User: The target is the sulfurtransferase complex subunit TusB from Gammaproteobacteria.
Target sequence: MLHLIFQSPIETAILERIDSGDVVIFLENAVLRILQNGSISNTLAQQIGDTRFCVLSYDIAVRGIVPNELVKGIEVIDYAELVELTVNNPVIQSWT
Starting minibinder: SAVVMRRLRNQLRRAKGNKAGAEAVLKQWLRTILKAVQFRVVEDEEAEEAEEEAAEEGGGVVVVTKREQEELLDAYLDALQ

Co-folded model of the target and the binder:
């Protein structure tokens, strides 16, 4: 399953609905919540081995975030990779 | 859905050589996913039945085919040349 997370703040209940093998993409203002010292950083770090977490490069760039400020293990992707993920994951949930 | 996807592809063709313009088109496509109550990617053979089911559910369900999304990706990559 592919999860697109647009909302900020990110509710803990959303993270509880993510299963092992899912793909998660942080988009728009949600990228502000995945910084190393953010409130959900420890929760994300615990799931990194089981869940693929991604962030759109456009959204971090326009907010002045560099990749090494993010929780470690979050993959930076571009628009082409984002489209490929939507092709390869037919069940998509958006969180707004 | 086929109409929306064709429009986005045409916009990408017009954005050839304009990276910011091509990215704006994909941002518009992402907002289509964001607004959907349900977003479904189906095979070509399933498209007619899925569209009928979406219409019966009263809107908010968006159906696209795997091929339509692959064509969108191809148009985006071509626009970046």
């Amino acid at each position: 399953m592919l999860h697109l997370i647009f909302q900020s703040p990110i509710e803990t209940a959303i993270l509880e609905r993510i299963d092992s093998g899912d793909v998660v993409i942080f988009l728009e203002n949600a990228v502000l919540r995945i910084l190393q010292n953010g409130s959900i950083s420890n929760t994300l770090a615990q799931q990194i081995g089981d869940t693929r977490f991604c962030v759109l490069s456009y959204d971090i760039a326009v907010r002045g975030i560099v990749p090494n400020e993010l929780v470690k293990g979050i993959e930076v992707i571009d628009y082409a990779e984002l489209v490929e993920l939507t092709v390869n994951n037919p069940v998509i949930q958006s969180w707004t | 859905s086929a109409v929306v996807m064709r429009r986005l592809r045409n916009q990408l063709r017009r954005a050839k050589g304009n990276k910011a313009g091509a990215e704006a088109v994909l941002k518009q496509w992402l907002r289509t996913i964001l607004k959907a109550v349900q977003f479904r990617v189906v095979e070509d053979e399933e498209a007619e039945e899925a569209e009928e089911e979406a219409a019966e559910e009263g809107g908010g369900v968006v159906v696209v085919t795997k091929r339509e999304q692959e064509e969108l990706l191809d148009a985006y990559l071509d626009a970046l040349q």

Advisor: All structures and effects described here come from computation, with none measured by experiment.

User: The first step changes the binder's W to S at position 29 and L to K at position 30, both in helix 2. Is binding up, down or flat?

Advisor: The starting design has no reliably modelled placement on the target, so the old contacts are unknown. Predicted binding is down. The variant cannot be placed either, leaving no contacts to explain the result. The start remains the reference, the best design so far and the basis for the next step.

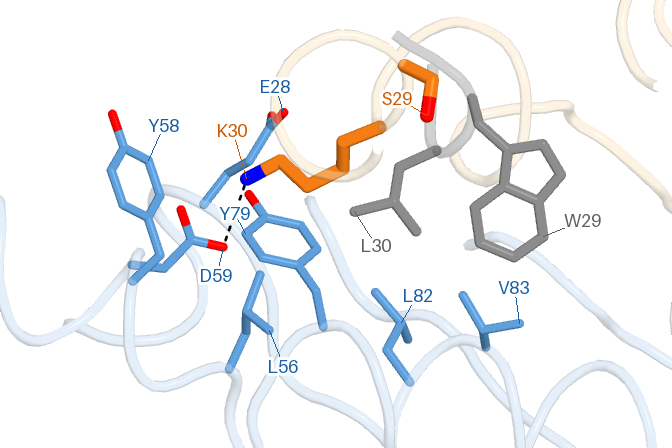
W to S at position 29 and L to K at position 30, with old side chains gray, new ones orange and target residues, including Y79, L82 and V83, blue. These views use one predicted model apiece and draw its polar contacts as dashes; some don't hold up in repeat predictions, and the text doesn't count them.

User: Briefly, what does L to M at position 26, in helix 2, do to binding?

Advisor: The contacts of L26 are likewise unknown. The mutation greatly improves predicted binding and gives the new reference. The binder now takes a definite position, with M26 against target Y79. Methionine's longer, flexible side chain probably fits well against that ring.

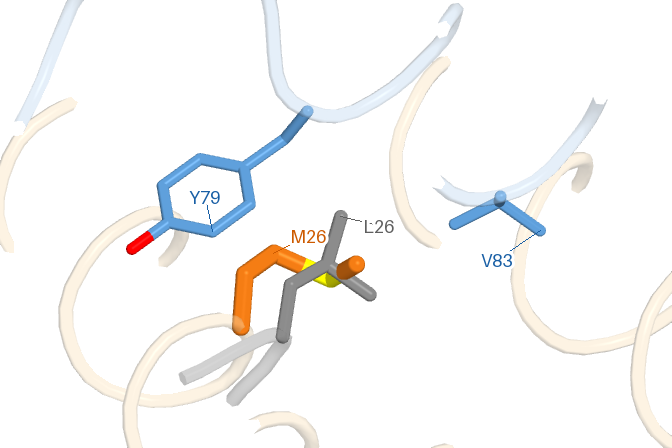
L to M at position 26, beside target Y79 and V83.

User: After K to R at position 27 and K to V at position 35, is the binder expected to bind more or less avidly?

Advisor: In helix 2, K27 rests on target Y58, while K35 meets target F6 and T96 and forms a salt bridge with E28. More avidly, the predictions suggest, so both mutations are kept. R27 retains Y58 and adds salt bridges to target E28 and D59 and a hydrogen bond to Y79; V35 keeps only F6. Arginine's broad charged group plausibly suits this acidic patch, though neither mutation is tested alone.

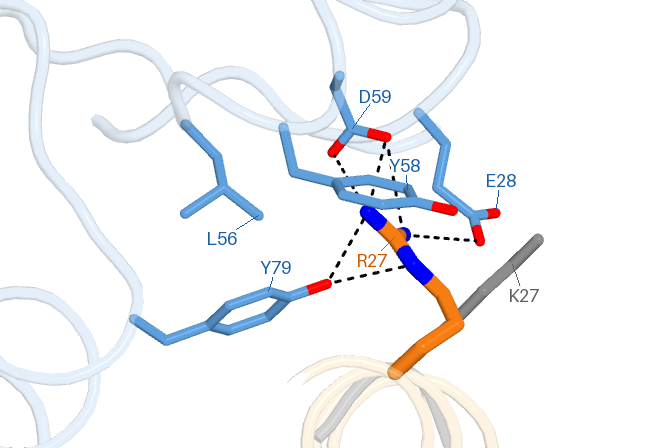
K to R at position 27, among target E28, Y58, D59 and Y79.

User: Should F to V at position 39 go into affinity maturation?

Advisor: F39, in strand 1, lies against target I92. Yes, the mutation is predicted to boost binding, and it joins the reference. V39 still touches I92 and adds a backbone hydrogen bond with it, while binder V37 gains one with target S94. Valine favors an extended backbone, which may help the binder's strand pair with the target's.

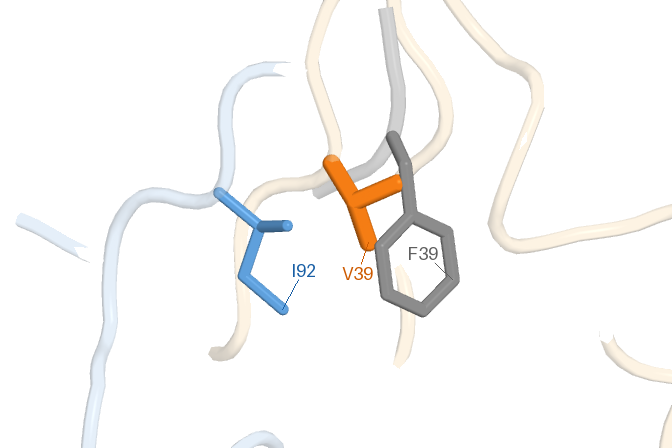
F to V at position 39, next to target I92.

User: Would E to M at position 23 with Q to Y at position 38 strengthen the grip?

Advisor: E23 in helix 2 contacts target Y58 and Y79, and Q38 in strand 1 contacts target V91. No, the modelled grip is much weaker, and the reference stands. M23 only grazes the tyrosines, and Y38 scarcely reaches target I92 and Q93. Binder R27 also loses its bonds to target E28 and Y79. Either mutation could be responsible.

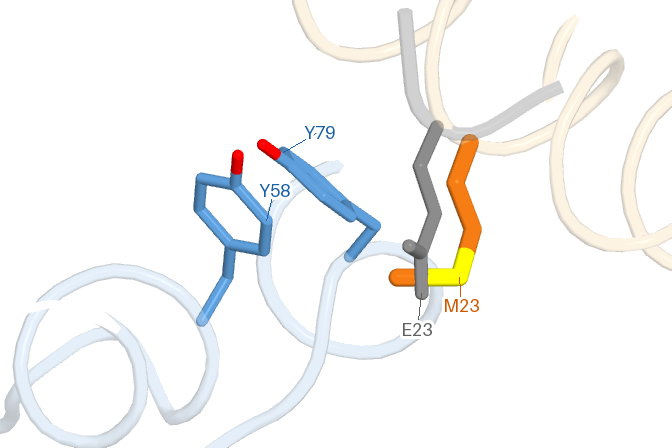
E to M at position 23, near target Y58 and Y79.

User: Is binding up, down or flat after L to F at position 30 and Q to M at position 69?

Advisor: L30 sits against target F6 and L27, and Q69, in helix 4, hydrogen-bonds to target T86. Predicted binding is sharply down, so neither is kept. F30 shifts to target Y79 and L82, M69 trades the hydrogen bond for contact with target V87, and binder R27 loses its polar links. Crowding by the ring or the missing bond to T86 might contribute.

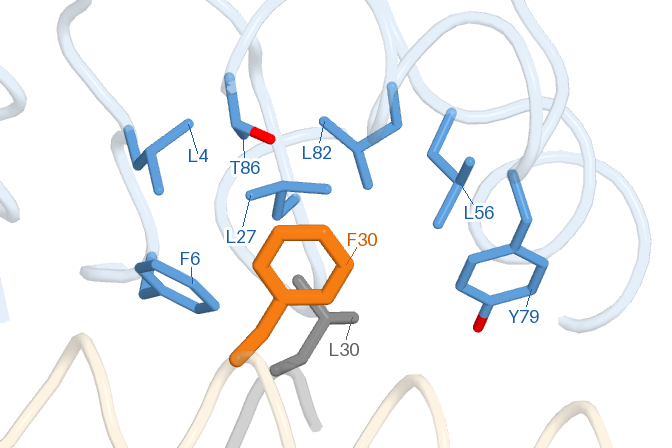
L to F at position 30, with target F6, L27, Y79 and L82.

User: In brief, how does L to K at position 73 affect binding?

Advisor: L73, in helix 4, covers A80, V83 and E84 on a target helix. The mutation impairs predicted binding and is dropped. K73 keeps only V83 and forms no salt bridge with E84. A charged side chain seems a poor match for this largely nonpolar spot.

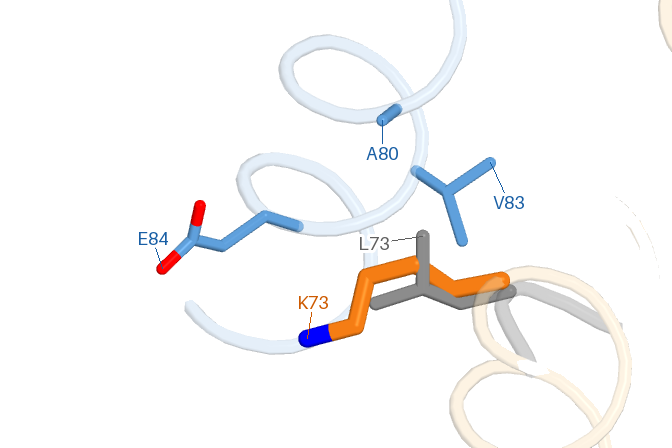
L to K at position 73, facing target A80, V83 and E84.

User: With E to Q at position 70, is binding more or less avid?

Advisor: E70, also in helix 4, leans on target V87. Less avid, by prediction, so E70 stays. Q70 makes no lasting contact, and binder K66 also leaves V87. The glutamate's charge may help position K66, one helical turn away.

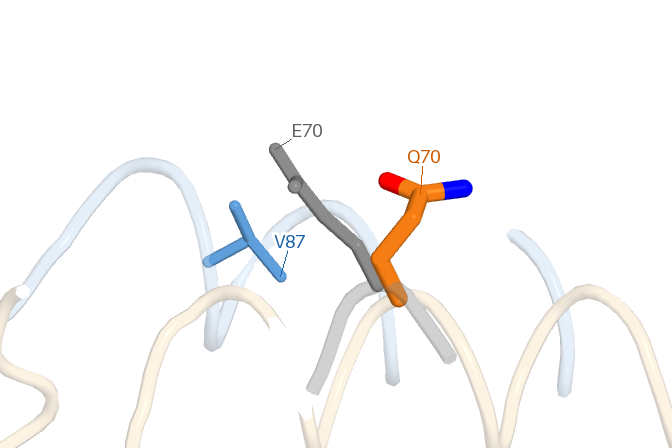
E to Q at position 70, near target V87.

User: Do E to F at position 70 and L to F at position 73 belong in affinity maturation?

Advisor: E70 touches target V87, and L73 touches target A80, V83 and E84. No, the pair is expected to undermine binding severely. F70 still meets V87, while F73 keeps A80 and V83 but loses E84. The rings may be too bulky between these helices, though such modest contact changes hardly explain the size of the drop.

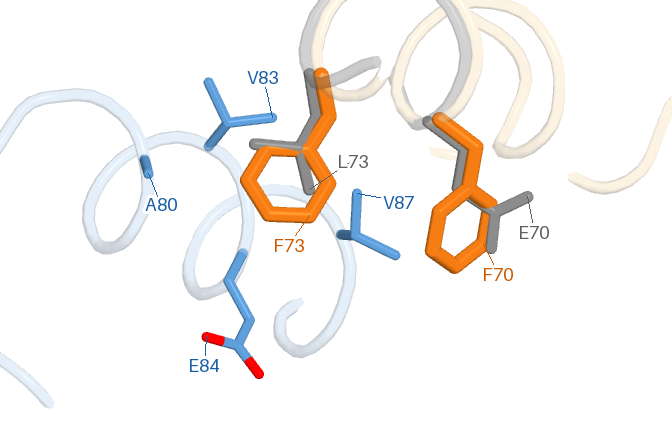
E to F at position 70 and L to F at position 73, opposite target A80, V83, E84 and V87.

User: Would Q to I at position 38 and V to M at position 39 tighten the hold?

Advisor: Q38 rests on target V91, and V39 pairs with target I92. No, the predicted hold weakens, and the reference is unchanged. M39 preserves both the packing and the backbone bond, but I38 only brushes the target strand. Binder R27 also loses its bonds to target E28 and Y79, so the cost may extend beyond the strand.

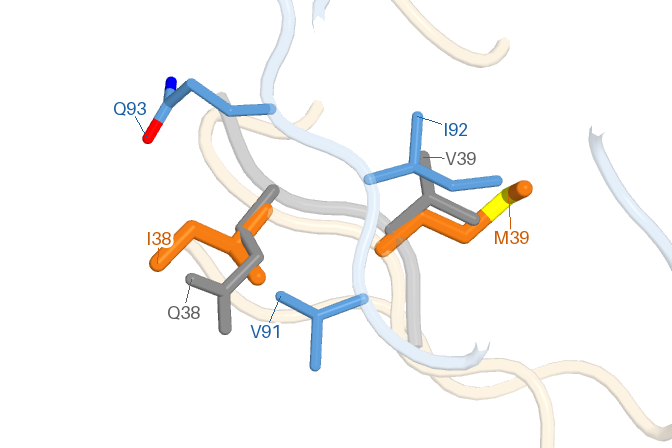
Q to I at position 38 and V to M at position 39, along target V91, I92 and Q93.

User: Up, down or flat for W to T at position 29 with V to M at position 41?

Advisor: W29 spans target L82, V83 and T86, while V41, in strand 1, touches target P90 and bonds to its backbone. Computed binding is far down, and both are discarded. The binder no longer has a dependable placement, perhaps because a helix contact and a strand contact are disturbed together.

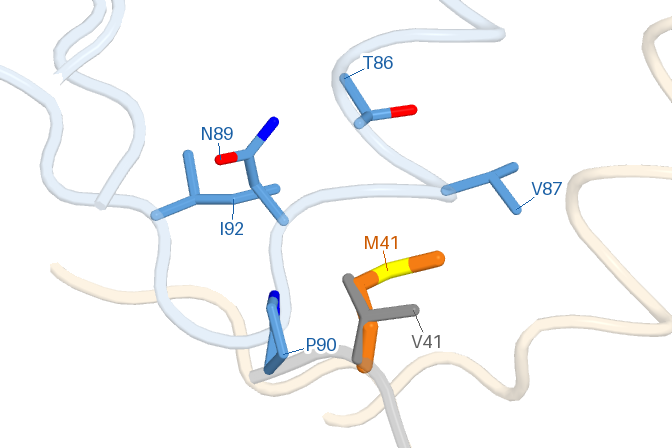
V to M at position 41, near target N89, P90 and I92.

User: Briefly, what about M to I at position 26?

Advisor: M26 lies on target Y79. The mutation impairs modelled binding, so methionine remains. I26 touches both Y79 and target V83, but binder R27 loses its salt bridges and its hydrogen bond. Since leucine also fares worse here, an unbranched side chain may let the helix seat better.

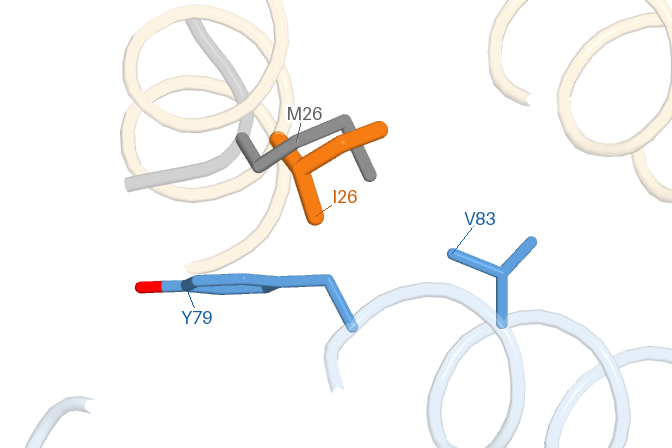
M to I at position 26, beside target Y79 and V83.

User: After R to K at position 27 and A to Y at position 36, is the binder predicted to hold the target more or less avidly?

Advisor: R27 engages target E28, Y58, D59 and Y79, and the backbone of A36, in a loop, hydrogen-bonds to target S94. Less avidly, according to the predictions, so neither carries forward. Y36 keeps the backbone bond, whereas K27 only skims Y58 and Y79. Losing arginine's polar network is a likely cause, although the tyrosine may contribute.

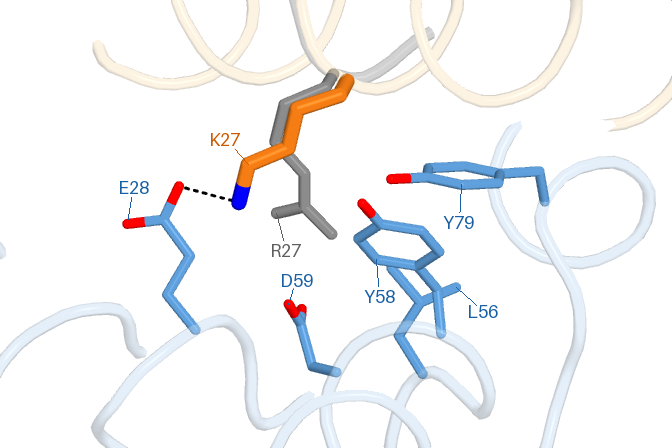
R to K at position 27, among target E28, Y58, D59 and Y79.

User: Should L to V at position 72 go into affinity maturation?

Advisor: L72, in helix 4, has only marginal contact with target V83. No, the mutation is predicted to undermine binding badly. V72 has no stable target contact, and binder R27 loses its polar links. Leucine may support the binder's own helix packing, which the shorter, less helix-friendly valine could unsettle.

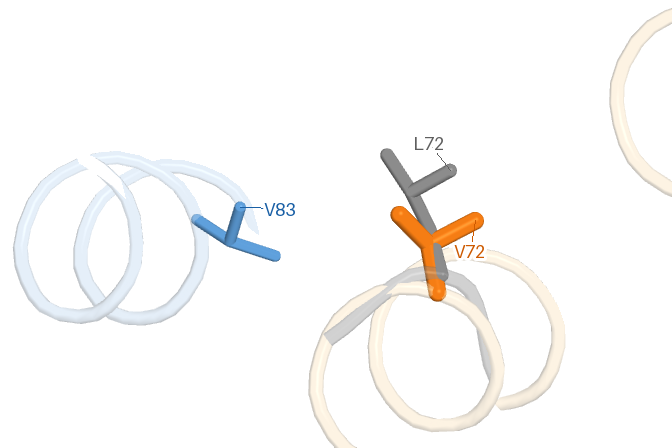
L to V at position 72, near target V83.

User: Would W to F at position 29 strengthen the grip?

Advisor: W29 lies across target L82, V83 and T86. No, the computed grip is far weaker, and tryptophan stays. F29 barely reaches L82 and V83, and binder R27 again loses its polar links. The smaller ring apparently cannot cover the same stretch of target helix.

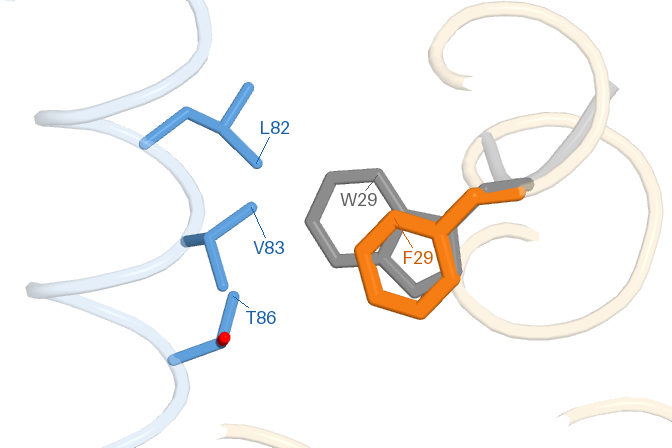
W to F at position 29, facing target L82, V83 and T86.

User: Is binding up, down or flat after V to P at position 37?

Advisor: V37, in the loop before strand 1, hydrogen-bonds through its backbone to target Q93 and S94. Predicted binding is up, making this the reference. P37 keeps the S94 bond and adds no contact. Proline may stiffen the loop in a shape suited to the target strand.

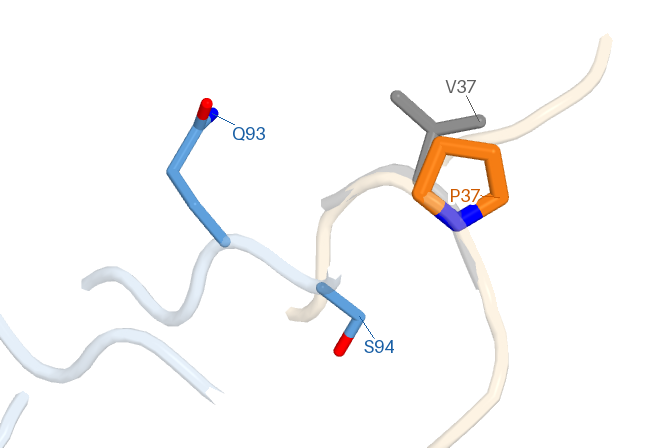
V to P at position 37, beside target Q93 and S94.

User: In short, what do L to I at position 30 and V to R at position 35 do to binding?

Advisor: In this reference L30 contacts target F6, and V35 only grazes target F6, S94 and T96. The pair improves predicted binding and is carried forward. I30 reaches target F6, Y79 and L82, while R35 rests on F6 and forms a salt bridge with target E28. Binder R27 gives up its salt bridges but gains packing against Y79. Fuller nonpolar contact and the new charge pair may both help; their shares cannot be separated.

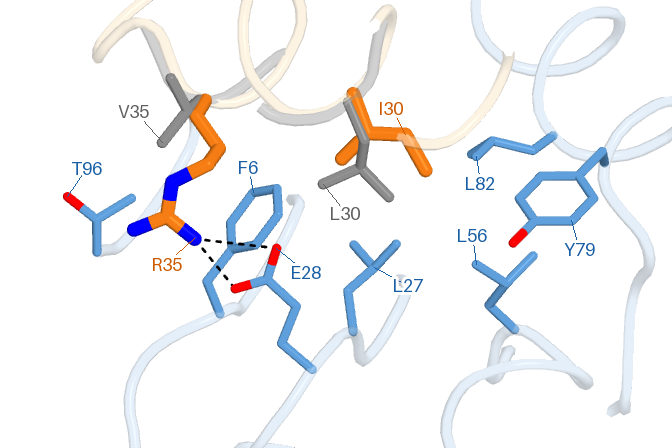
L to I at position 30 and V to R at position 35, with target F6, E28, Y79 and L82.

User: With A to L at position 36 and L to I at position 73, is binding more or less avid?

Advisor: A36 bonds through its backbone to target S94, and L73 covers target A80, V83 and E84. Much less avid in the predictions, so the reference holds. Both new residues keep those interactions, and the contacts do not explain the loss.

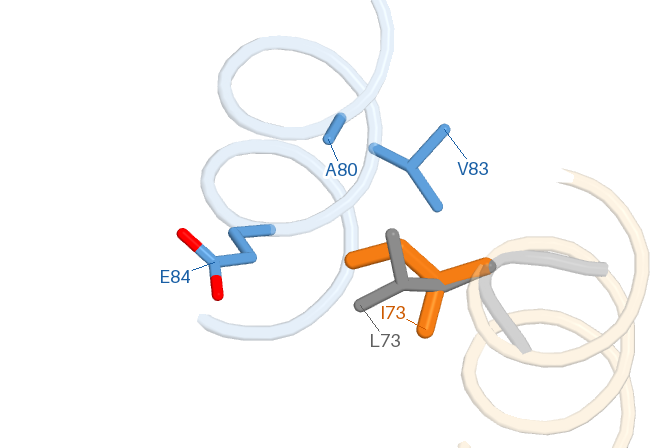
L to I at position 73, facing target A80, V83 and E84.

User: Should W to S at position 29, on its own, go into affinity maturation?

Advisor: W29 still covers target L82, V83 and T86. No, it is expected to undermine binding. S29 has no persistent target contact, and binder I30 and L34 both lose L82. Small, polar serine probably leaves this nonpolar surface uncovered.

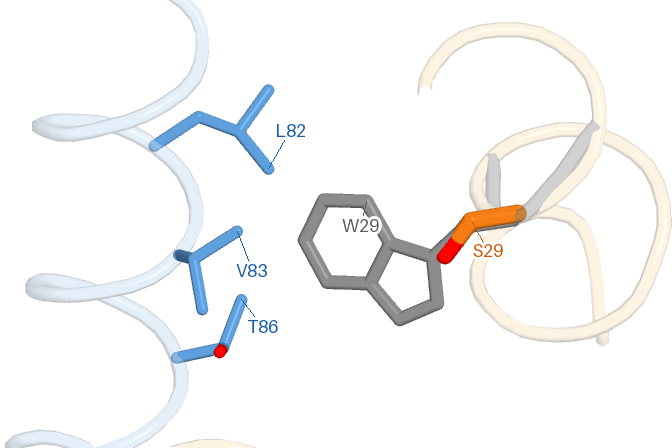
W to S at position 29, near target L82, V83 and T86.

User: Which design comes out best overall?

Advisor: The best carries M26, R27, I30, R35, P37 and V39. Its predicted binding is far better than the start's, and its interface is modelled with confidence.
Its sequence: SAVVMRRLRNQLRRAKGNKAGAEAVMRQWIRTILRAPQVRVVEDEEAEEAEEEAAEEGGGVVVVTKREQEELLDAYLDALQ

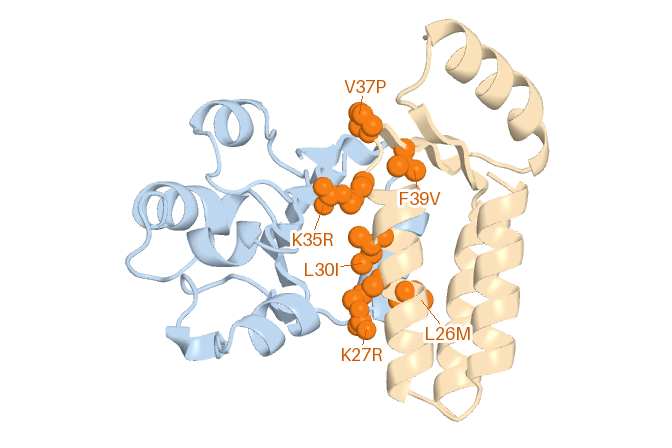
The whole final complex, with the target pale blue, the binder pale orange and side chains that differ from the start as orange spheres.

User: What does this target want from a binder?

Advisor: The predictions favor well-fitted nonpolar side chains on binder helix 2: flexible M26 against target Y79, large W29 across target L82, V83 and T86, and aliphatic I30 and L34 around target L82. Beside them, they favor designs with arginines, R27 at target Y58 and Y79 and R35 at target F6 and E28, although the evidence for R27, I30 and R35 comes from paired mutations.

Along target P90 to S94, they favor backbone hydrogen bonding from binder A36, rigid P37 and compact V39 and V41. On binder helix 4, they favor keeping polar Q69 at target T86, E70 at target V87 and L73 over target A80, V83 and E84, along with L72 despite its slight contact.

They disfavor shrinking binder W29 or L72, branching at position 26, neutral glutamine at 70 and lysine at 73. Variants that add aromatic rings at binder positions 30, 36, 38, 70 or 73 also fare worse, though each includes another mutation.